A single lysine stands out among the alanines and other mostly nonpolar residues of the site studied here. It belongs to a gamma-butyrobetaine hydroxylase-like N-terminal domain-containing protein from unclassified Gemmatimonadota, the target of a 91-residue helical minibinder. All structures are computed, so every effect on binding should be read as a prediction rather than a measurement.

Target sequence, possibly one domain of the protein: MATKPVPLEVTRANQCDVRIRWSDGHDAVYPAPYLRERCPCAICQKADSPEHAGVQLLAIAAVGQYAIQLAWSDGHAAGVYSYDYLRGICPCSQCATES

Starting binder: SNSSGSAREIARKIERILDQIDRAVDAVLNSDSEEVTDEMKEFASFQKMVVPLLKKQLKKMKSADLKEALLETVEIIKAIVYDELGIPLPS

This is the structural model for those sequences.
């Protein structure tokens, strides 16, 4: 019934990245530093997003059917990324070429 | 009295919430009930790892403003944990 894209598959890529295959045909790999820099939690909203090129994704947990929670090698584990948010920052080549 | 005292009060609130999360998680992980699903235990195991990371993060924070952001964060995580583990939120 929902017309919004939903994740059909959420997996780890390259041991560090998150791959999401979307119901609208988009298939995206979110690099670990990309996600870490865009952490939506209140702590990260108060700070500049420093470079996180060496950060590794340690663990992923699903939150209901609407989000994932990520734990990072720098000790940060407070980030809850909704699927709506993840779709809005989708880095796939199709999203990169659309305006 | 001063901003140092306020930061300690915020830290105590954060610690209490983290302890509440930890107790809820332990109750699920230690349960033999068939009502506790494998998915609930996997989620609880993730949160069991998260609690000490947040405690360690709290110890590094010097700013009351950052501690207030962590307080907001742990309140959100508690709500998520209670929802996912089937624990009613307080009215």
């Amino acid at each position: 019934m929902a017309t919004k894209p939903v994740p059909l598959e959420v997996t780890r890529a390259n041991q560090c990245d998150v791959r999401i295959r979307w119901s609208d045909g988009h298939d995206a790999v979110y690099p670990a530093p990309y996600l870490r820099e865009r952490c939506p939690c209140a702590i990260c909203q108060k700070a500049d997003s420093p470079e996180h090129a060496g950060v590794q994704l340690l663990a992923i947990a699903a939150v209901g059917q609407y989000a994932i929670q990520l734990a990072w090698s720098d000790g940060h584990a407070a980030g809850v990324y909704s699927y709506d948010y993840l779709r809005g920052i989708c880095p796939c080549s199709q999203c990169a070429t659309e305006s | 009295s001063n901003s140092s005292g306020s930061a300690r009060e915020i830290a105590r609130k954060i610690e209490r919430i983290l302890d509440q999360i930890d107790r809820a998680v332990d109750a699920v992980l230690n349960s033999d009930s068939e009502e506790v699903t494998d998915e609930m235990k996997e989620f609880a195991s993730f949160q069991k790892m998260v609690v000490p990371l947040l405690k360690k993060q709290l110890k590094k924070m010097k700013s009351a403003d950052l501690k207030e952001a962590l307080l907001e964060t742990v309140e959100i995580i508690k709500a998520i944990v209670y929802d996912e583990l089937g624990i009613p939120l307080p009215s």

The lysine, Lys46, shares a target helix with Ala42 and Ile43, against which the binder's Ala69 rests. From the binder's second helix, Phe46 lies across the target's strands at Ala59 to Ala61 and Gln69 to Ala71, while the third helix runs past target Ala78 and Val80. Every substitution below is in the binder, and each mutant is compared with the reference, the best design up to that point.

F43L underperforms the starting design in silico. Both the phenylalanine and the leucine only graze target Ala61 and Ala62 from the second helix, so the contacts offer no clear explanation.

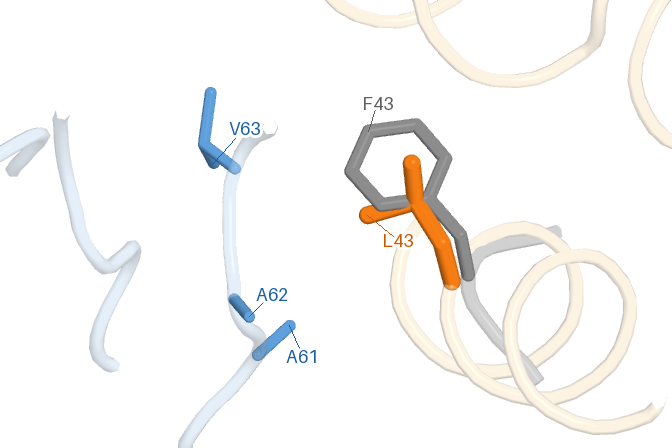
F43L beside target Ala61, Ala62 and Val63, with the old side chain in gray, the new one in orange and target residues in blue, as in all close-ups. Only one of the repeated predictions is pictured each time, with dashes for its possible hydrogen bonds; the text goes by what most predictions agree on, which may be fewer bonds.

With I80R, the modelled interaction gets much weaker. Ile80, on the third helix, packs against target Val63 and Val80, whereas arginine finds no lasting contact. A long, charged side chain is probably a poor partner for two valines, which offer nothing to compensate its charge.

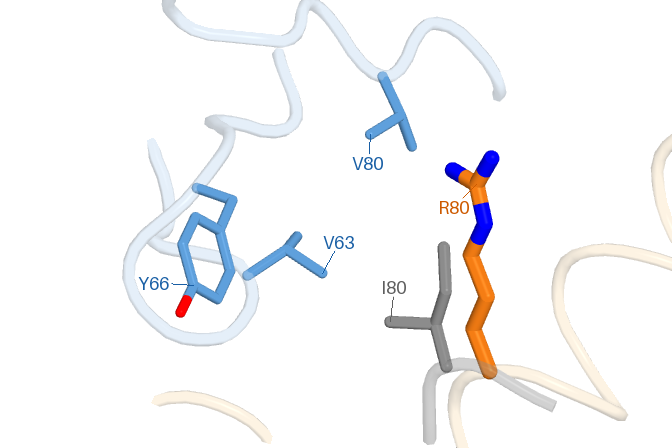
I80R with target Val63, Tyr66 and Val80.

A24V leaves the modelled interaction essentially unchanged. The position is on the first helix, where neither residue makes steady contact with the target.

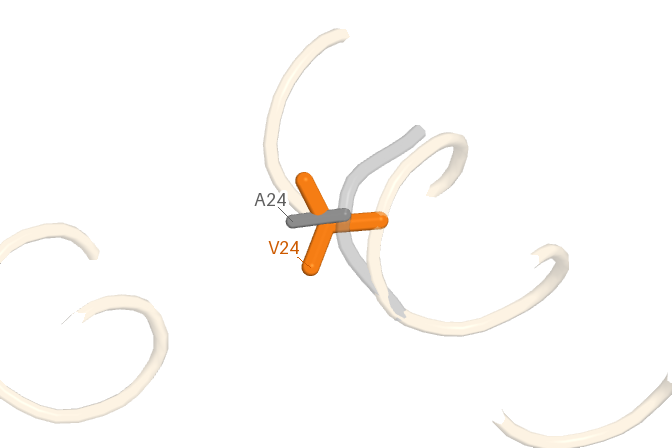
A24V, with no target residue near enough to draw.

E39Q+F43L+V50A+L53M outperforms the reference in silico and replaces it. All four positions are on the second helix. Glu39 has no stable partner, but Gln39 packs against target Ala62 and hydrogen bonds to the backbone of Gly64. Leu53 only brushes target Gly75 and Ala77, while the longer, flexible Met53 settles against both and reaches Ala71. Ala50 gives up most of valine's contact with target Ala77, Leu43 remains peripheral, and the binder's unchanged Met49 gains target Ala59. Since F43L is unfavorable alone, the benefit plausibly comes from the other substitutions, though none is tested separately.

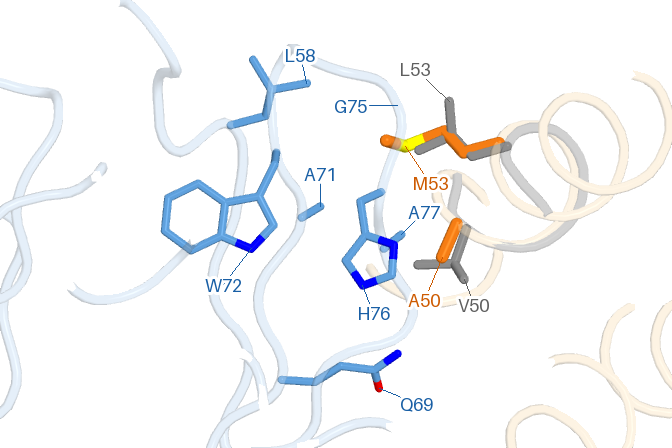
L53M and V50A with target Leu58, Gln69, Ala71, Trp72, Gly75, His76 and Ala77.

A50P+L66E+L70F underperforms by a wide margin in silico, and the binder can no longer be placed reliably. In the reference, Ala50 lies near target Ala77, Leu66 skims the target helix and Leu70 packs against its Ile43. Proline may disrupt the second helix, or the added charge and bulk may upset the fit of the third.

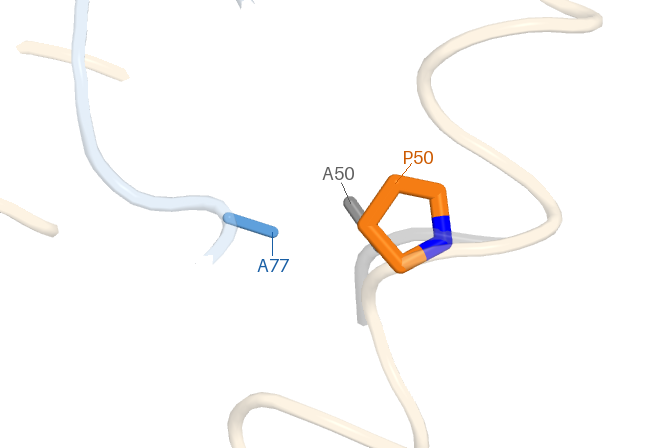
A50P laid onto the reference pose, with target Ala77.

D65E performs on a par with the reference in silico. On the third helix, glutamate packs against target Lys46, which the shorter aspartate hardly reaches. Despite the opposite charges, the closer approach brings no evident benefit, and Asp65 stays.

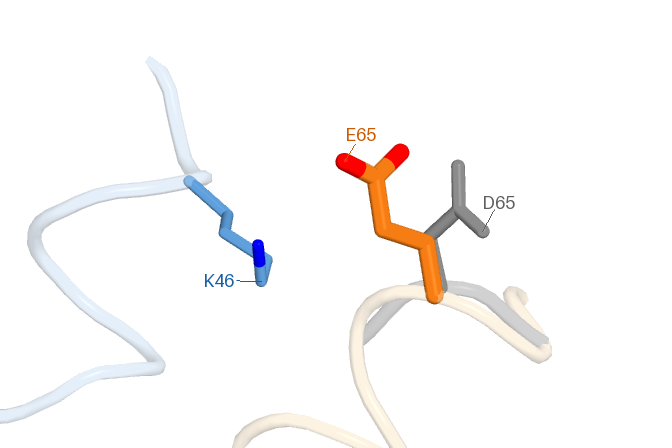
D65E with target Lys46.

T73Q makes the modelled interaction stronger and becomes the reference. Thr73, on the third helix, packs only against target Ala78. Glutamine keeps that contact, adds Cys41 and Ile43, and hydrogen bonds to the backbones of Ala42 and Ala78, while the binder's Leu66 closes onto target Lys46 and Ala47. The gain belongs to this one substitution, probably because its amide reaches far enough to bridge the target's helix and loop. Even where side chains are nonpolar, the backbone offers polar partners.

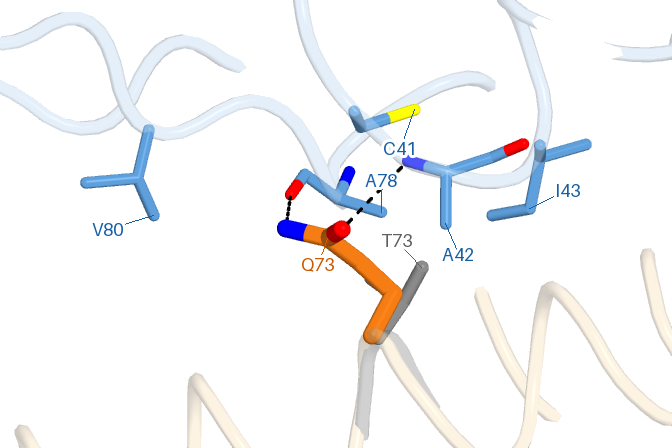
T73Q with target Cys41, Ala42, Ile43, Ala78 and Val80.

Under Q39H+F46L+I77F+E84Y, the modelled interaction weakens sharply. His39 and Tyr84 lack the hydrogen bonds that Gln39 and Glu84 make to the backbone of target Gly64. Leu46 covers most of the phenylalanine's strand patch but loses target Leu70, and Gln73 slips off target Ile43. Phe77 adds target Gln69 and Val80 to isoleucine's contact with Ala78, and Leu43 gains target Ala61. The new packing apparently cannot repay the losses, although no one substitution can be blamed.

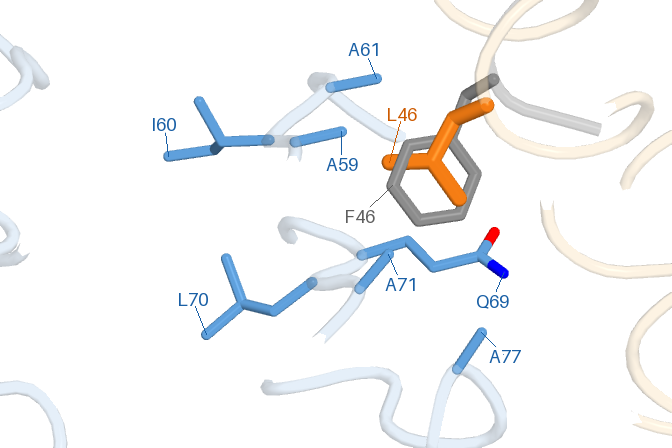
F46L with target Ala59, Ile60, Ala61, Gln69, Leu70, Ala71 and Ala77.

L54F+A69L+L70N falls far below the reference in silico and yields no dependable complex. In the reference, Leu54 packs against target Ala77 and Ala78, Ala69 against Ala42, Ile43 and Lys46, and Leu70 against Ile43. Enlarging the first two may crowd close-fitting surfaces, while asparagine would put a polar group against a hydrophobic partner.

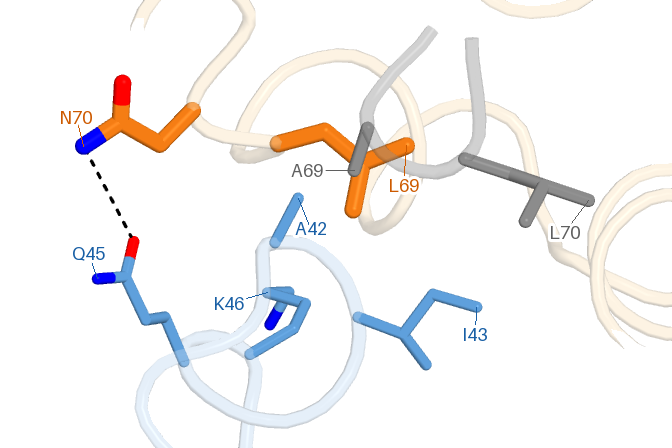
A69L and L70N with target Ala42, Ile43, Gln45 and Lys46.

For Q47Y+D65W+Q73M+I77N, the modelled interaction is weaker. Tyr47 keeps glutamine's hydrogen bond to target Gln69 and adds packing, and Trp65 leans on target Lys46 as the binder's Leu66 loses Lys46 and Ala47. Met73 fills roughly the place of glutamine without its backbone hydrogen bonds, and Asn77 trades packing on target Ala78 for a bond to its backbone. The result fits a role for the Gln73 amide but does not isolate it.

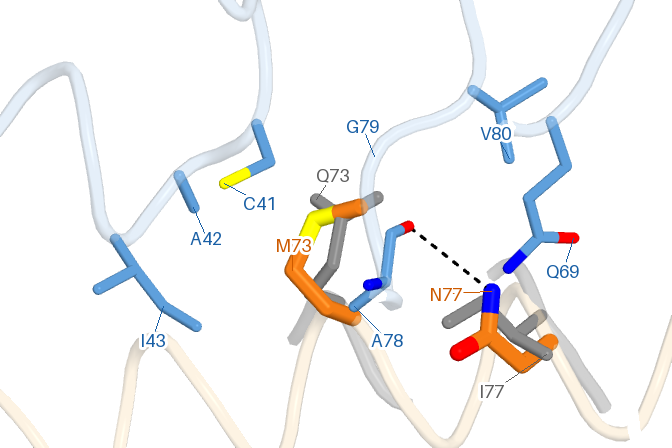
Q73M and I77N with target Cys41, Ala42, Ile43, Gln69, Ala78, Gly79 and Val80.

D38E makes no appreciable difference in silico. Neither acid engages the target from this second-helix position, and the accompanying loss of packing between binder Leu66 and target Lys46 has no apparent cost.

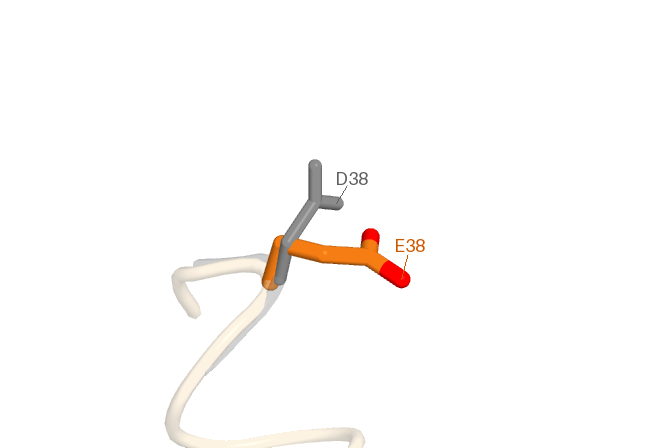
D38E, with no target residue within drawing range.

Q39D+A50Q+L66Q+I77F greatly weakens the modelled interaction, leaving the binder's placement uncertain. Aspartate may be unable to reproduce the bond from Gln39 to target Gly64, and Gln66 would offer target Lys46 and Ala47 a less hydrophobic surface than leucine. Larger residues at binder positions 50 and 77 could also crowd target Ala77 and Ala78.

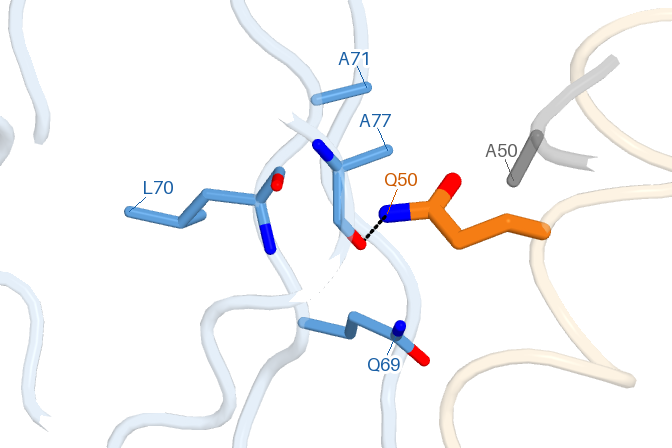
A50Q with target Gln69, Leu70, Ala71 and Ala77.

Q39M+Q47T+M49V+E84W also underperforms badly in silico, with no credible binding mode. It replaces Gln39 and Glu84, which bond to target Gly64, and shortens Gln47 and Met49, which reach target Gln69 and Ala59. Removing so many anchors along the strands at once is a plausible cause.

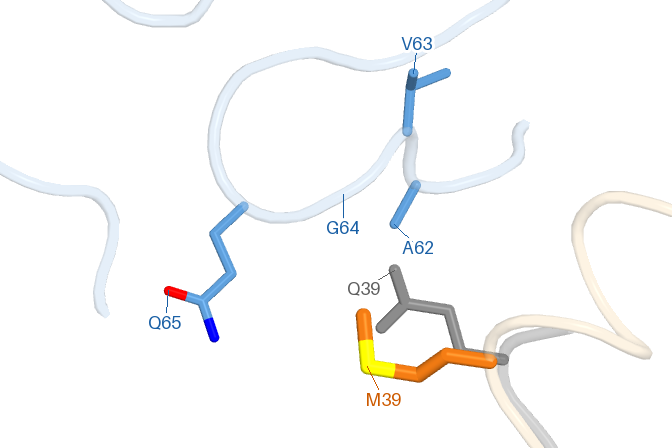
Q39M with target Ala62, Val63, Gly64 and Gln65.

After D65K, the modelled interaction holds about level. Like aspartate, the new lysine makes only glancing contact with target Lys46. With glutamate equally neutral, charge at this position seems to matter little.

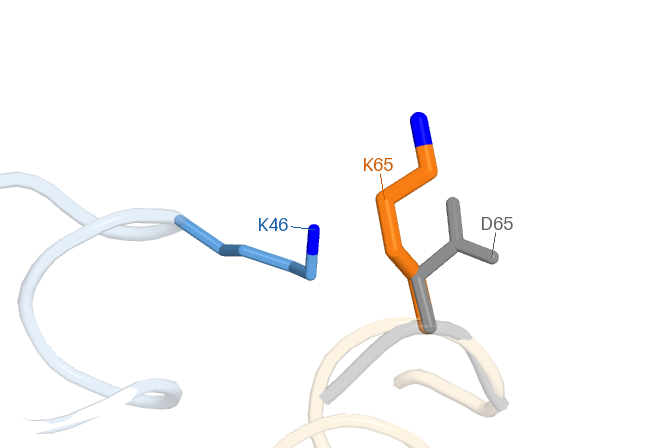
D65K with target Lys46.

I14A+Q57E+I76F outperforms the reference in silico, and all three substitutions are carried forward. On the second helix, Gln57 merely brushes target Ile43, Gly75 and His76, whereas Glu57 hydrogen bonds to His76, a natural partner for a carboxylate. On the third, Phe76 reaches target Val80, with which isoleucine has no steady contact. Position 14 on the first helix stays out of the interface, and Gln73 loses its packing on target Ile43. The new bond and aromatic contact are the likeliest contributors, in unknown shares.

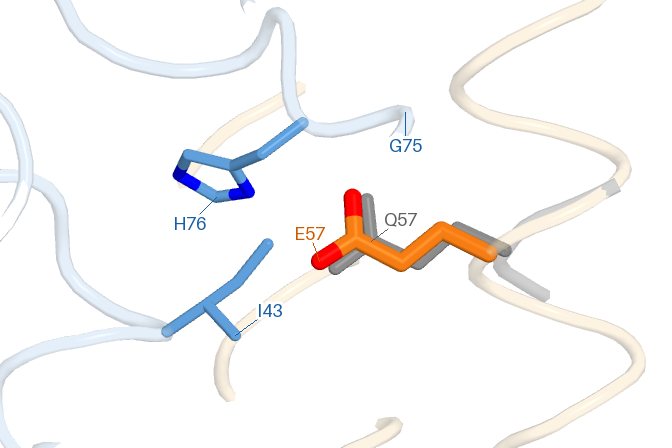
Q57E with target Ile43, Gly75 and His76.

E42N leaves the modelled interaction far weaker and the complex poorly defined. Glu42 only grazes target Ala61, so its contacts do not account for this. Asparagine favors helices less than glutamate does and might unsettle the second helix.

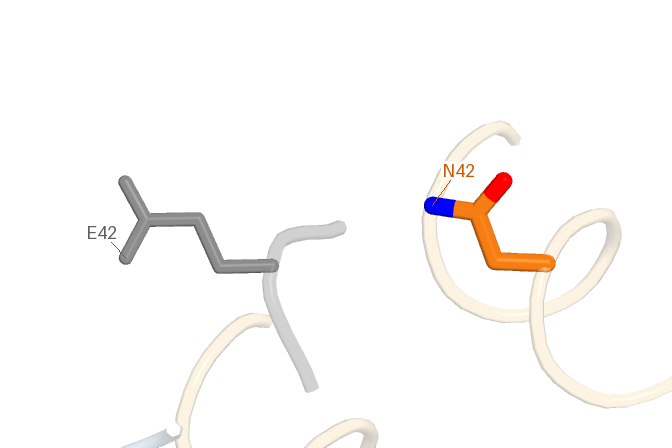
E42N laid onto the reference pose, with no target residue close enough to draw.

E42N+E57Q+I80R underperforms heavily in silico, again without a reliable placement. It replaces the carboxylate bonded to target His76 and the isoleucine on Val63 and Val80. Because E42N and I80R are each very unfavorable alone, the mutant says little about E57Q.

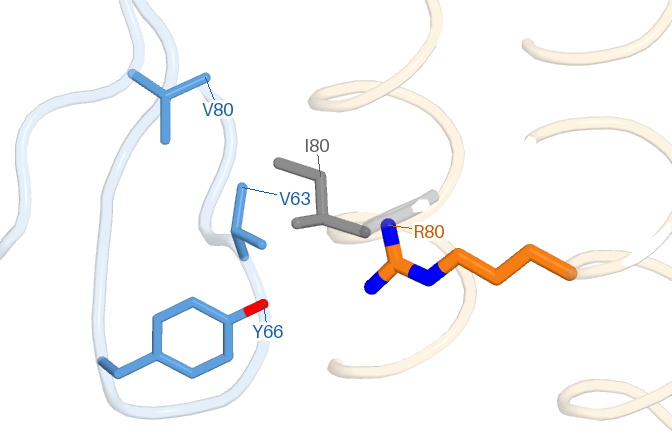
I80R laid onto the reference pose, with target Val63, Tyr66 and Val80.

The best design therefore carries I14A+E39Q+F43L+V50A+L53M+Q57E+T73Q+I76F. It far outperforms the starting binder in silico, and its interface is predicted with confidence.

Final binder: SNSSGSAREIARKAERILDQIDRAVDAVLNSDSEEVTDQMKELASFQKMAVPMLKKELKKMKSADLKEALLEQVEFIKAIVYDELGIPLPS

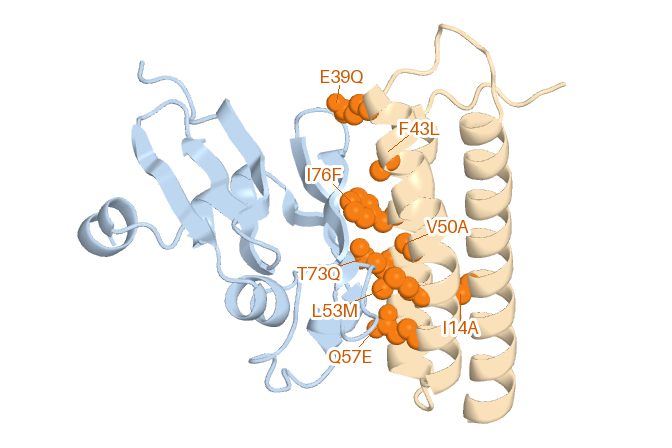
The final complex, with the target in pale blue, the binder in pale orange and side chains that differ from the start as orange spheres.

For this target, the predictions favor nonpolar packing from two helices, secured by well-placed hydrogen bonds. On the binder's second helix, Phe46, Met49, Met53 and Leu54 cover the alanine-rich strands and loop. Met61, Leu66, a small Ala69 and Leu70 fit around the target helix, while Phe76, Ile77 and Ile80 cover target Ala78, Val80 and Val63. Among polar residues, the clearest preference is for glutamine at position 73, bonded to the backbones of target Ala42 and Ala78. With support only from combined mutants, the models also favor Gln39 and Glu84 at target Gly64, Gln47 at Gln69 and Glu57 at His76. They disfavor arginine at binder position 80 and asparagine at 42 and, less certainly, proline in the second helix, extra bulk at 50, 54 or 69, and trading hydrogen bonds for packing. Tuning the charge opposite target Lys46 at position 65 brings no predicted gain.